User: The target is a PepSY domain-containing protein: MQEKEDSTDAFDCYDRITKSPEFAGKKDKIDYLAHFFVMLDSKFQKLSNWQIGFYNKKEDLVIVFELTQDSSIKMTESKPLKLKEQHIVEELSLNEVKINFETALENLKKIMNEKYPGNFPMKTMVLLQEKEKIPIWNLTVVTNTYNTLNVKLDAKTGKVIDHSLSSLLSWGTK
The starting design is a 72-residue minibinder: MDDDDDEDEKIIKELIKLLLKLLDYAAKGNPDEAKKAVEEMIELLKKMGNPEAAEIFKEIIEQIIYVFYYYD

Here is the predicted structure of the unmutated complex.
């Protein structure tokens, strides 16, 4: 099984994608790097390949590339969106990212154990994105009790910017 | 509890099912199915009387839309 290549850090996936013929074929539609994304299972193991999104200003959408386990490159383009207002997709300053995925995940687990005991993950969304000119690990855990736990980490320093637990059933507590 | 709480609870259960489908579609890179799930969630959110619950789902949707499928 070749999961070791898929388990290589996100930046190796980025390097291989950006040097590929598939990426070169889309360069006219790509303005800049937008994000990295991976989905994790209940044991924080990858359910997906790294998905690396590039912003298309002309179409106002994100084009996503994945490096698959057989070393091929999968590209997905979203259909054009009917947007009334334009949301700003910031360029991710990859060279400013100093905290890797494993460290970000360790910090998430620490916060869960210390601040939110009794919350058992079902799926975890891991997003590396630029927000207000700061690269951020944005981690969202959906629990089996219908809670969402969000943790935001400064990807340059590892500093916890914010964490919160929200209950999808909290309306009944009023 | 009153009947409004029961209706919102049914809506929340449907939103949770759609959220889990959306996460699965995002993991698999299925943007058309993810878009359908978002559209259904938006329609359900319009029916909710609880703005705090609607805001929670909106935040989750925005993270996914911002990255993959939609702009707000």
């Amino acid at each position: 099984m070749q999961e070791k290549e898929d388990s290589t850090d996100a930046f190796d996936c980025y390097d291989r994608i950006t040097k590929s013929p598939e990426f070169a074929g889309k360069k006219d539609k790509i303005d800049y790097l937008a994000h990295f994304f991976v989905m994790l299972d209940s044991k924080f193991q990858k359910l997906s390949n790294w998905q690396i999104g590039f912003y298309n200003k002309k179409e106002d959408l994100v084009i996503v590339f994945e490096l698959t386990q057989d070393s091929s490159i999968k590209m997905t383009e979203s259909k054009p969106l009917k947007l009334k207002e334009q949301h700003i997709v910031e360029e991710l300053s990859l060279n400013e990212v100093k905290i890797n995925f494993e460290t970000a995940l360790e910090n998430l687990k620490k916060i869960m154990n210390e601040k939110y005991p009794g919350n058992f993950p079902m799926k975890t969304m891991v997003l590396l994105q630029e927000k207000e000119k700061i690269p951020i690990w944005n981690l969202t855990v959906v629990t089996n009790t219908y809670n969402t736990l969000n943790v935001k980490l400064d990807a340059k320093t590892g500093k916890v910017i914010d964490h919160s637990l929200s209950s999808l059933l909290s309306w009944g507590t009023k | 509890m009153d009947d409004d709480d029961d209706e919102d609870e049914k809506i929340i259960k449907e939103l949770i099912k759609l959220l889990l489908k959306l996460l699965d579609y995002a993991a698999k890179g299925n943007p058309d199915e993810a878009k359908k799930a978002v559209e259904e969630m938006i329609e359900l959110l319009k029916k909710m009387g609880n703005p705090e619950a609607a805001e929670i789902f909106k935040e989750i949707i925005e993270q996914i839309i911002y990255v993959f499928y939609y702009y707000d």
Where do they meet?

Advisor: Mainly, binder helices 1 and 3 lie across the target's strands, covering F37, M39, M122 and M125, and reach its loop residues L168 and W171. The binder's tail meets target L81 and H87. Every structure and binding outcome here is computed, not measured.

User: What does I12V do to the binder?

Advisor: Predicted affinity is essentially unchanged, so isoleucine stays. Despite having one carbon fewer, valine still rests against target W171 from helix 1.

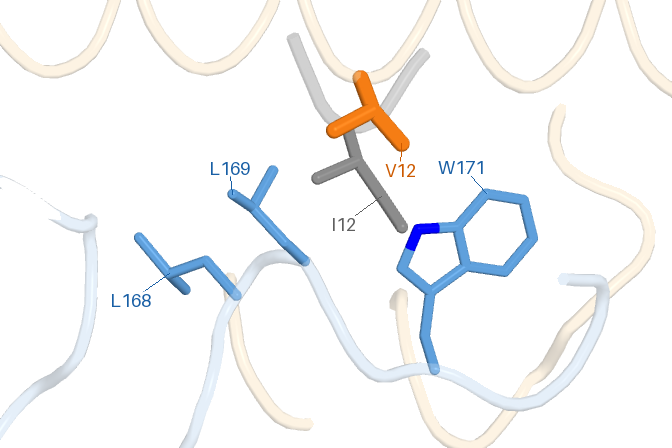
I12V near target L168, L169 and W171, with the old side chain gray, the new one orange and target residues blue. These views use one predicted model apiece and draw its polar contacts as dashes; the discussion ignores those that don't recur across predictions.

User: And Y66F, in helix 3?

Advisor: The mutant is predicted to bind about as tightly, and is not kept. Without its hydroxyl, the ring stays on target Q129 and trades target H87 for H35 and L127, apparently an even exchange.

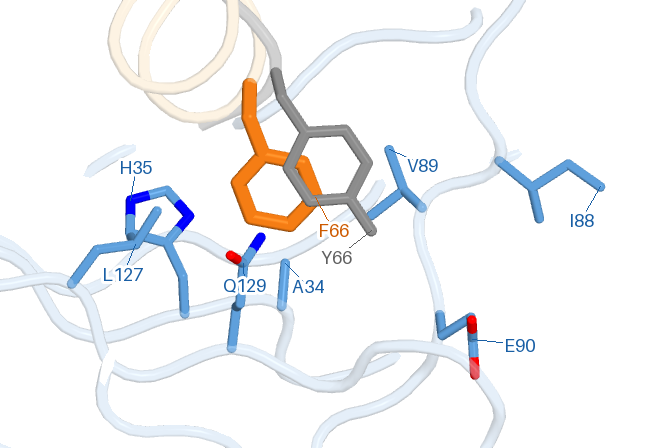
Y66F beside target H35, L127 and Q129.

User: What about A53L?

Advisor: Predicted affinity rises, making this the best design so far. Both residues touch target W171 from helix 3, but leucine probably buries more of the indole ring. Binder I60 also gains contact with target M125.

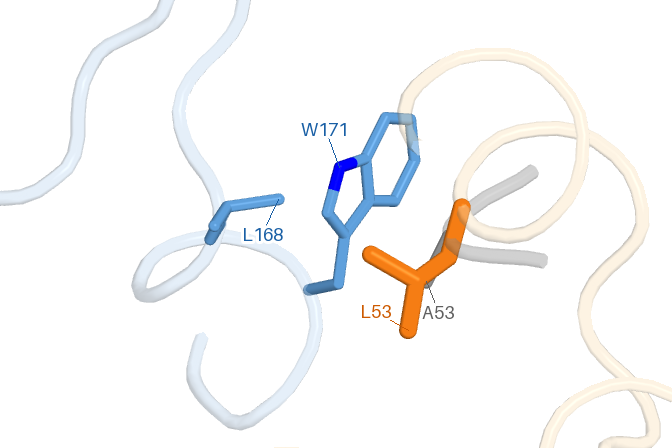
A53L with target L168 and W171.

User: How do I12P, L20E and A27E fare together?

Advisor: This mutant is predicted to bind more weakly and is dropped. Position 12 loses target W171 and position 20 leaves target M122 for Y146, though E27 gains a salt bridge to target K123. Proline may distort helix 1, and charges may suit this greasy patch poorly, but the effects cannot be separated.

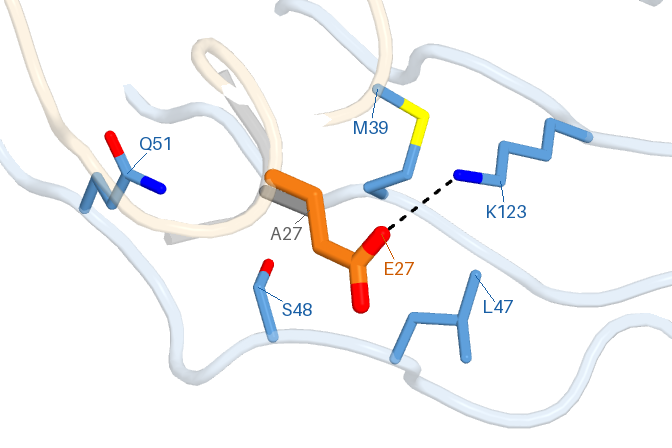
A27E among target M39, L47, Q51 and K123.

User: What happens with I64F?

Advisor: Predicted affinity holds level, so I64 remains. Either side chain reaches target M125 from helix 3. The binder shifts with the larger ring, gaining some contacts and losing others.

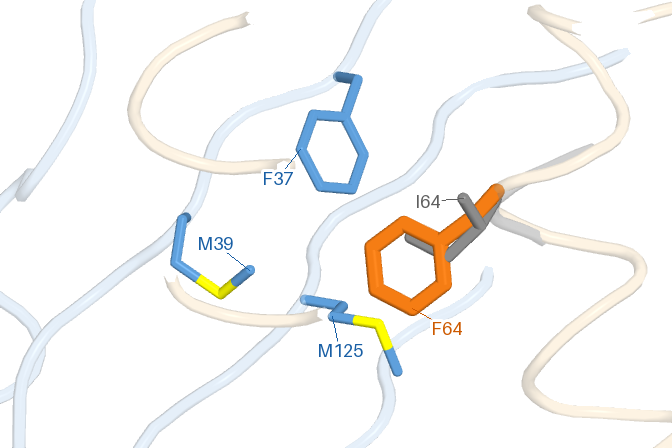
I64F near target F37, M39 and M125.

User: And F57W, Q63E and Y70M?

Advisor: Tighter binding is predicted, and all three carry forward. In helix 3, W57 still lies against target L168 and adds a hydrogen bond to its backbone, which a phenylalanine ring cannot donate. E63 retains only target N138 as a partner, while M70, in the tail, loses backbone bonds to target K79 and L81. Tryptophan is a plausible contributor, but no mutant isolates it.

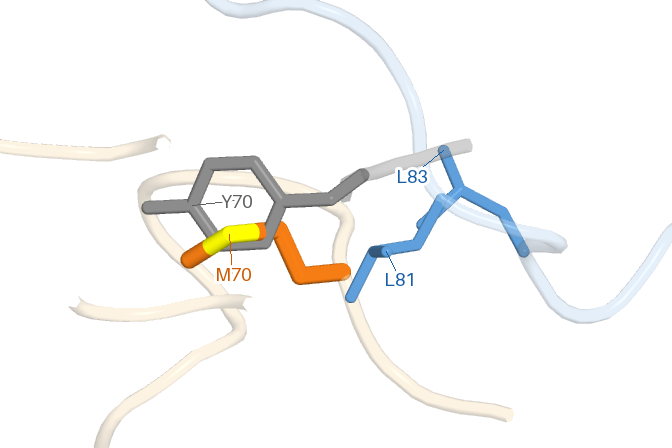
Y70M near target L81 and L83, with the old binder laid onto the new pose.

User: What about E9K, I60T and D72I?

Advisor: Predicted affinity rises, and this becomes the best design so far. The terminal I72 settles against target L83, while binder Y71 forms backbone hydrogen bonds with target L81 and L83, suggesting a better anchored tail. T60 keeps target T148 and adds L168; position 9 has no stable contact either way. The gain belongs to the set.

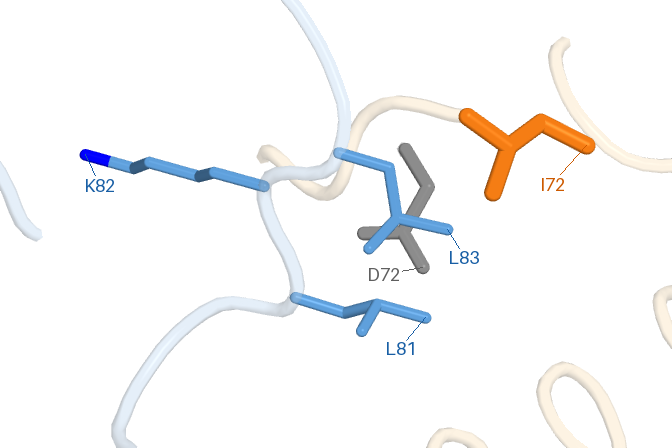
D72I beside target L81, K82 and L83.

User: What does Y69L do?

Advisor: It lowers predicted affinity, so tyrosine stays. Y69 reaches from the tail to target V62 and V89, whereas leucine only grazes target P80 and L81. The shorter side chain probably cannot fill the same space.

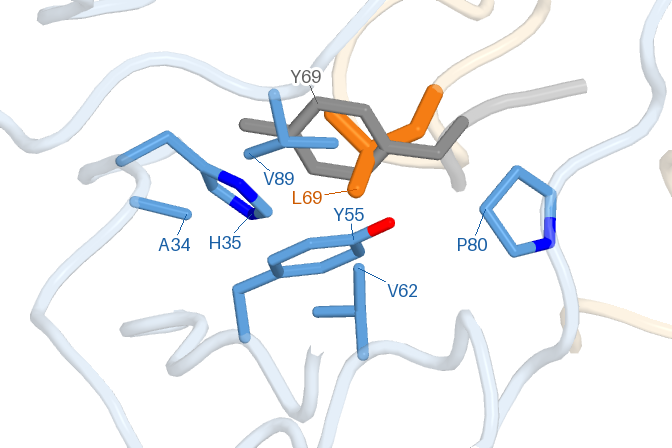
Y69L among target H35, V62, P80 and V89.

User: And V38H, in helix 2?

Advisor: Predicted affinity falls sharply, and the mutation is discarded. Valine sits against target L81, where a larger, polar ring may fit badly. The mutant cannot be placed reliably on the target, so its contacts are unknown.

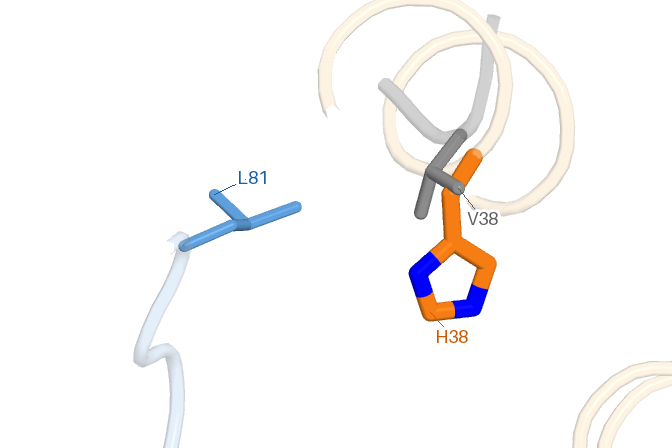
V38H near target L81, with the mutant laid onto the earlier design's pose.

User: How about K28W, Y66L and I72Q?

Advisor: Weaker binding is predicted, so none is retained. W28, in helix 1, loses a backbone hydrogen bond to target K74, and L66 only brushes target L127 and Q129, where tyrosine rests. Q72 exchanges packing against target L83 for a backbone bond with L81. Any of these could contribute.

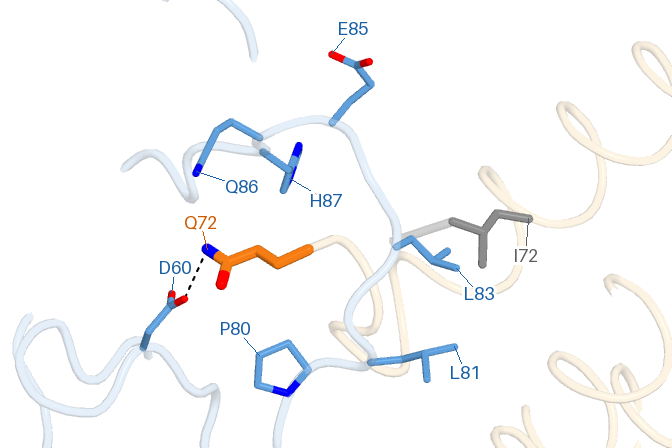
I72Q near target L81, L83 and H87, with the old binder laid onto the new pose.

User: What happens with Y66Q?

Advisor: The mutant is predicted to bind more tightly and becomes the best design so far. Instead of lying against target L127 and Q129, residue 66 hydrogen-bonds to target K131 and, through its backbone, to Q129. Since phenylalanine makes little difference in the starting design, this spot may reward a flexible polar group. Binder T60 also gains a hydrogen bond to target T148, and binder E63 a salt bridge to target K152.

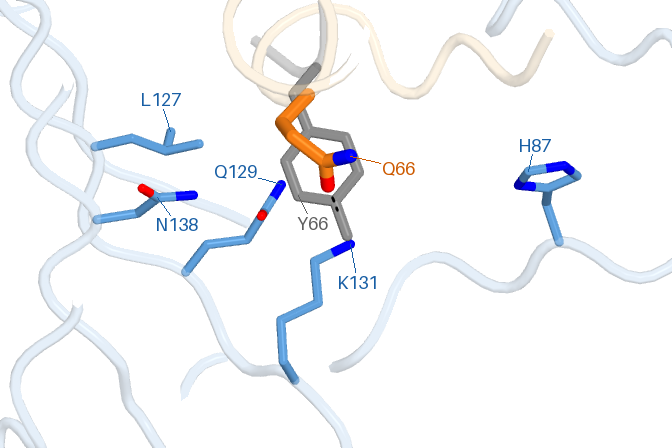
Y66Q with target L127, Q129 and K131.

User: And F68A, Y69H and Y71T?

Advisor: Predicted affinity drops steeply, and all three are rejected. Position 69 loses its hydrogen bond to target H35 and its packing against H35, V62, P80 and V89. T71 loses target H87, and A68 gives up light contact with target P80 and L81. Together with Y69L, this suggests Y69 matters, though the other mutations may share the blame.

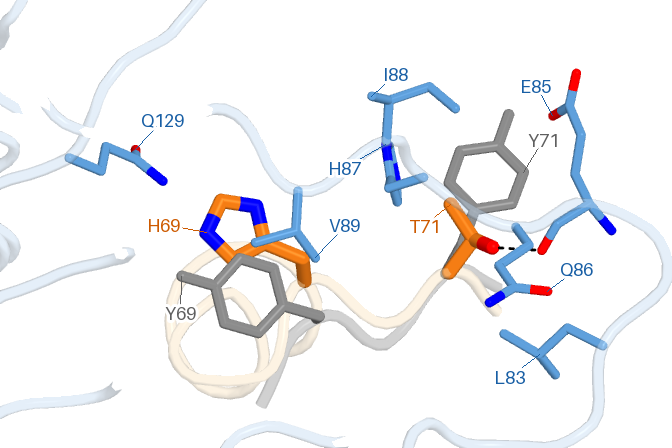
Y69H and Y71T near target L83, H87 and V89.

User: What about D8R, G29E and E52D?

Advisor: There is no appreciable change in predicted affinity, and none is kept. R8 gains target W171, the loop residue E29 lies against target V64 and T76, and D52 skims target K174. The original residues make little or no contact, so added contact alone does not ensure a gain.

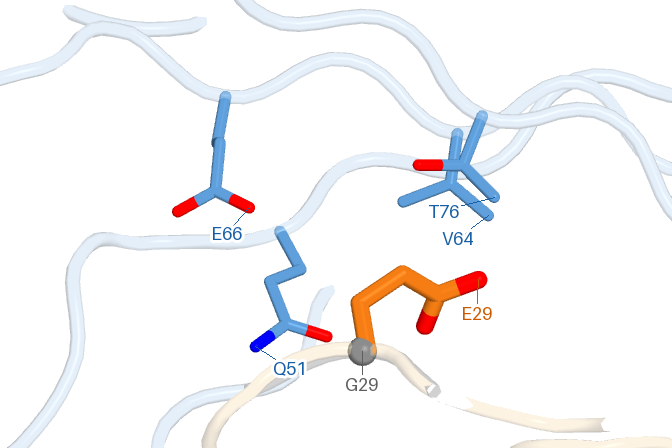
G29E beside target Q51, V64 and T76.

User: What does V67P do?

Advisor: Predicted binding stays similar, so valine remains. Proline keeps target H35 and F37 but loses L127. It may be tolerated because helix 3 is nearly at its end.

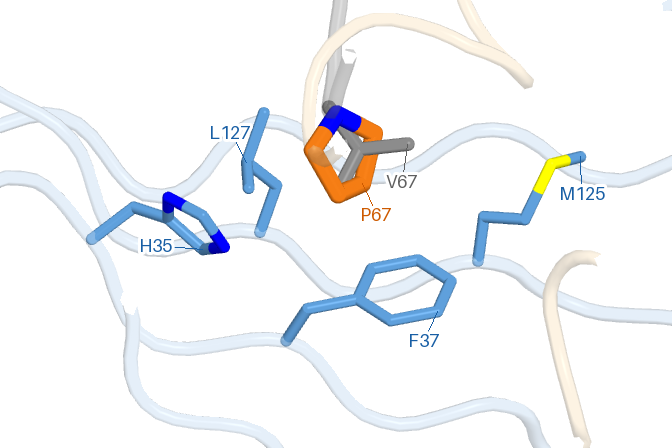
V67P with target H35, F37 and L127.

User: And I12V on the best design so far?

Advisor: Predicted affinity again hardly moves, and I12 stays. Both side chains now only graze target L168 and L169, leaving little to lose.

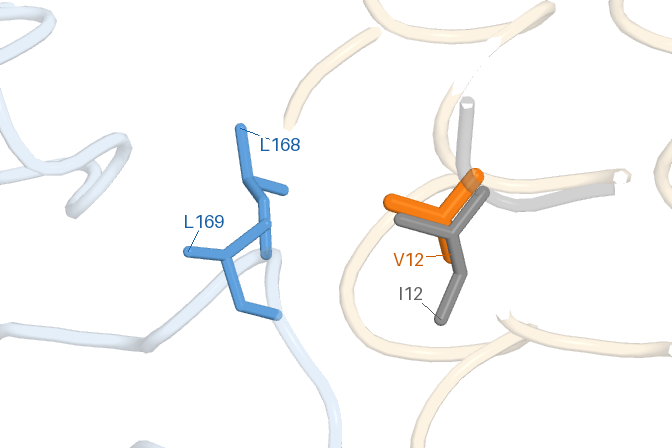
I12V near target L168 and L169.

User: What if I12V comes with L23I and A26S?

Advisor: Predicted affinity falls, so the set is dropped. V12 reaches target W171, but I23 loses target M125 while keeping M39, K123 and V142. S26 loosens contact with target F37 and loses its backbone bond to Q51. Because I12V alone is neutral, the altered branching at 23 or the added polarity at 26 is the likelier cause.

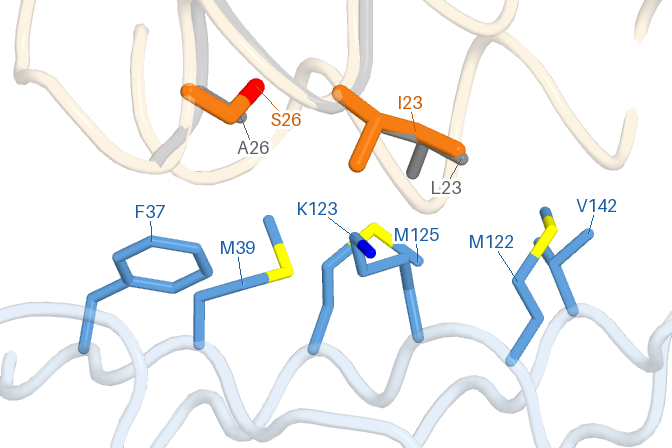
L23I and A26S among target F37, M39, M125 and V142.

User: How do I16L, L20F and Y71T fare?

Advisor: The mutant is predicted to bind about equally well and is not adopted. In helix 1, L16 keeps target Y146, while F20 extends from target M122 onto K123, V142 and Y146. T71 keeps target H87 and adds a backbone bond with L81, so a ring at 71 seems dispensable here.

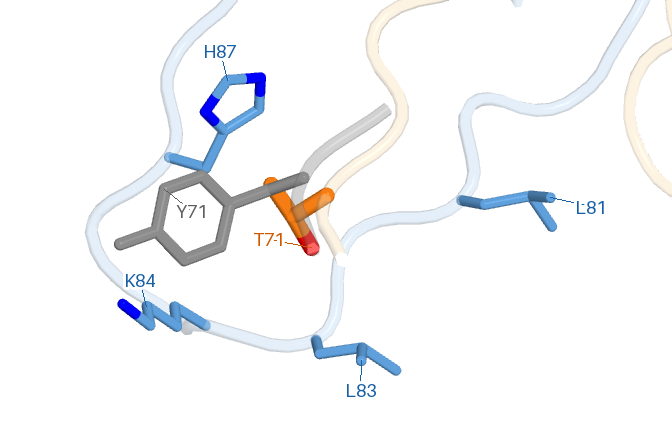
Y71T beside target L81, L83 and H87.

User: Which design is best overall?

Advisor: The one carrying E9K, A53L, F57W, I60T, Q63E, Y66Q, Y70M and D72I. It is predicted to bind far more tightly than the start, with a confidently modelled interface: MDDDDDEDKKIIKELIKLLLKLLDYAAKGNPDEAKKAVEEMIELLKKMGNPELAEIWKETIEEIIQVFYMYI

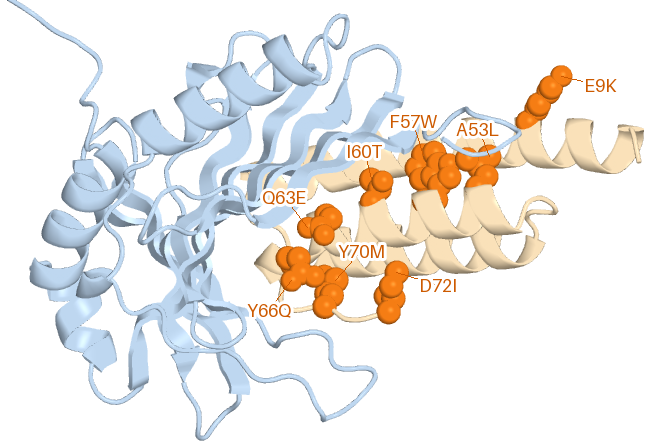
The final complex, with the target pale blue, the binder pale orange and side chains that differ from the start as orange spheres.

User: What does this target want from a binder?

Advisor: The predictions favor a nonpolar face on helix 1, with I16, L20, L23, A26 and A27 covering the target patch around F37, M39, M122, M125 and Y146. On helix 3, they favor large hydrophobic residues, L53 and W57, near target L168, with I64 and V67 over the strands. Polar partners line up alongside: binder T60, E63 and Q66 meet target T148, K152 and K131, respectively. In the tail, they favor tyrosine at 69 against target H35, V62 and V89, and a hydrophobic residue at 72 against target L83. Of the retained mutations, only A53L and Y66Q have individual support.

They disfavor histidine at 38, leucine at 69 and replacing F68, Y69 and Y71 together, as well as the combinations that put proline, glutamate or serine on the nonpolar face of helix 1.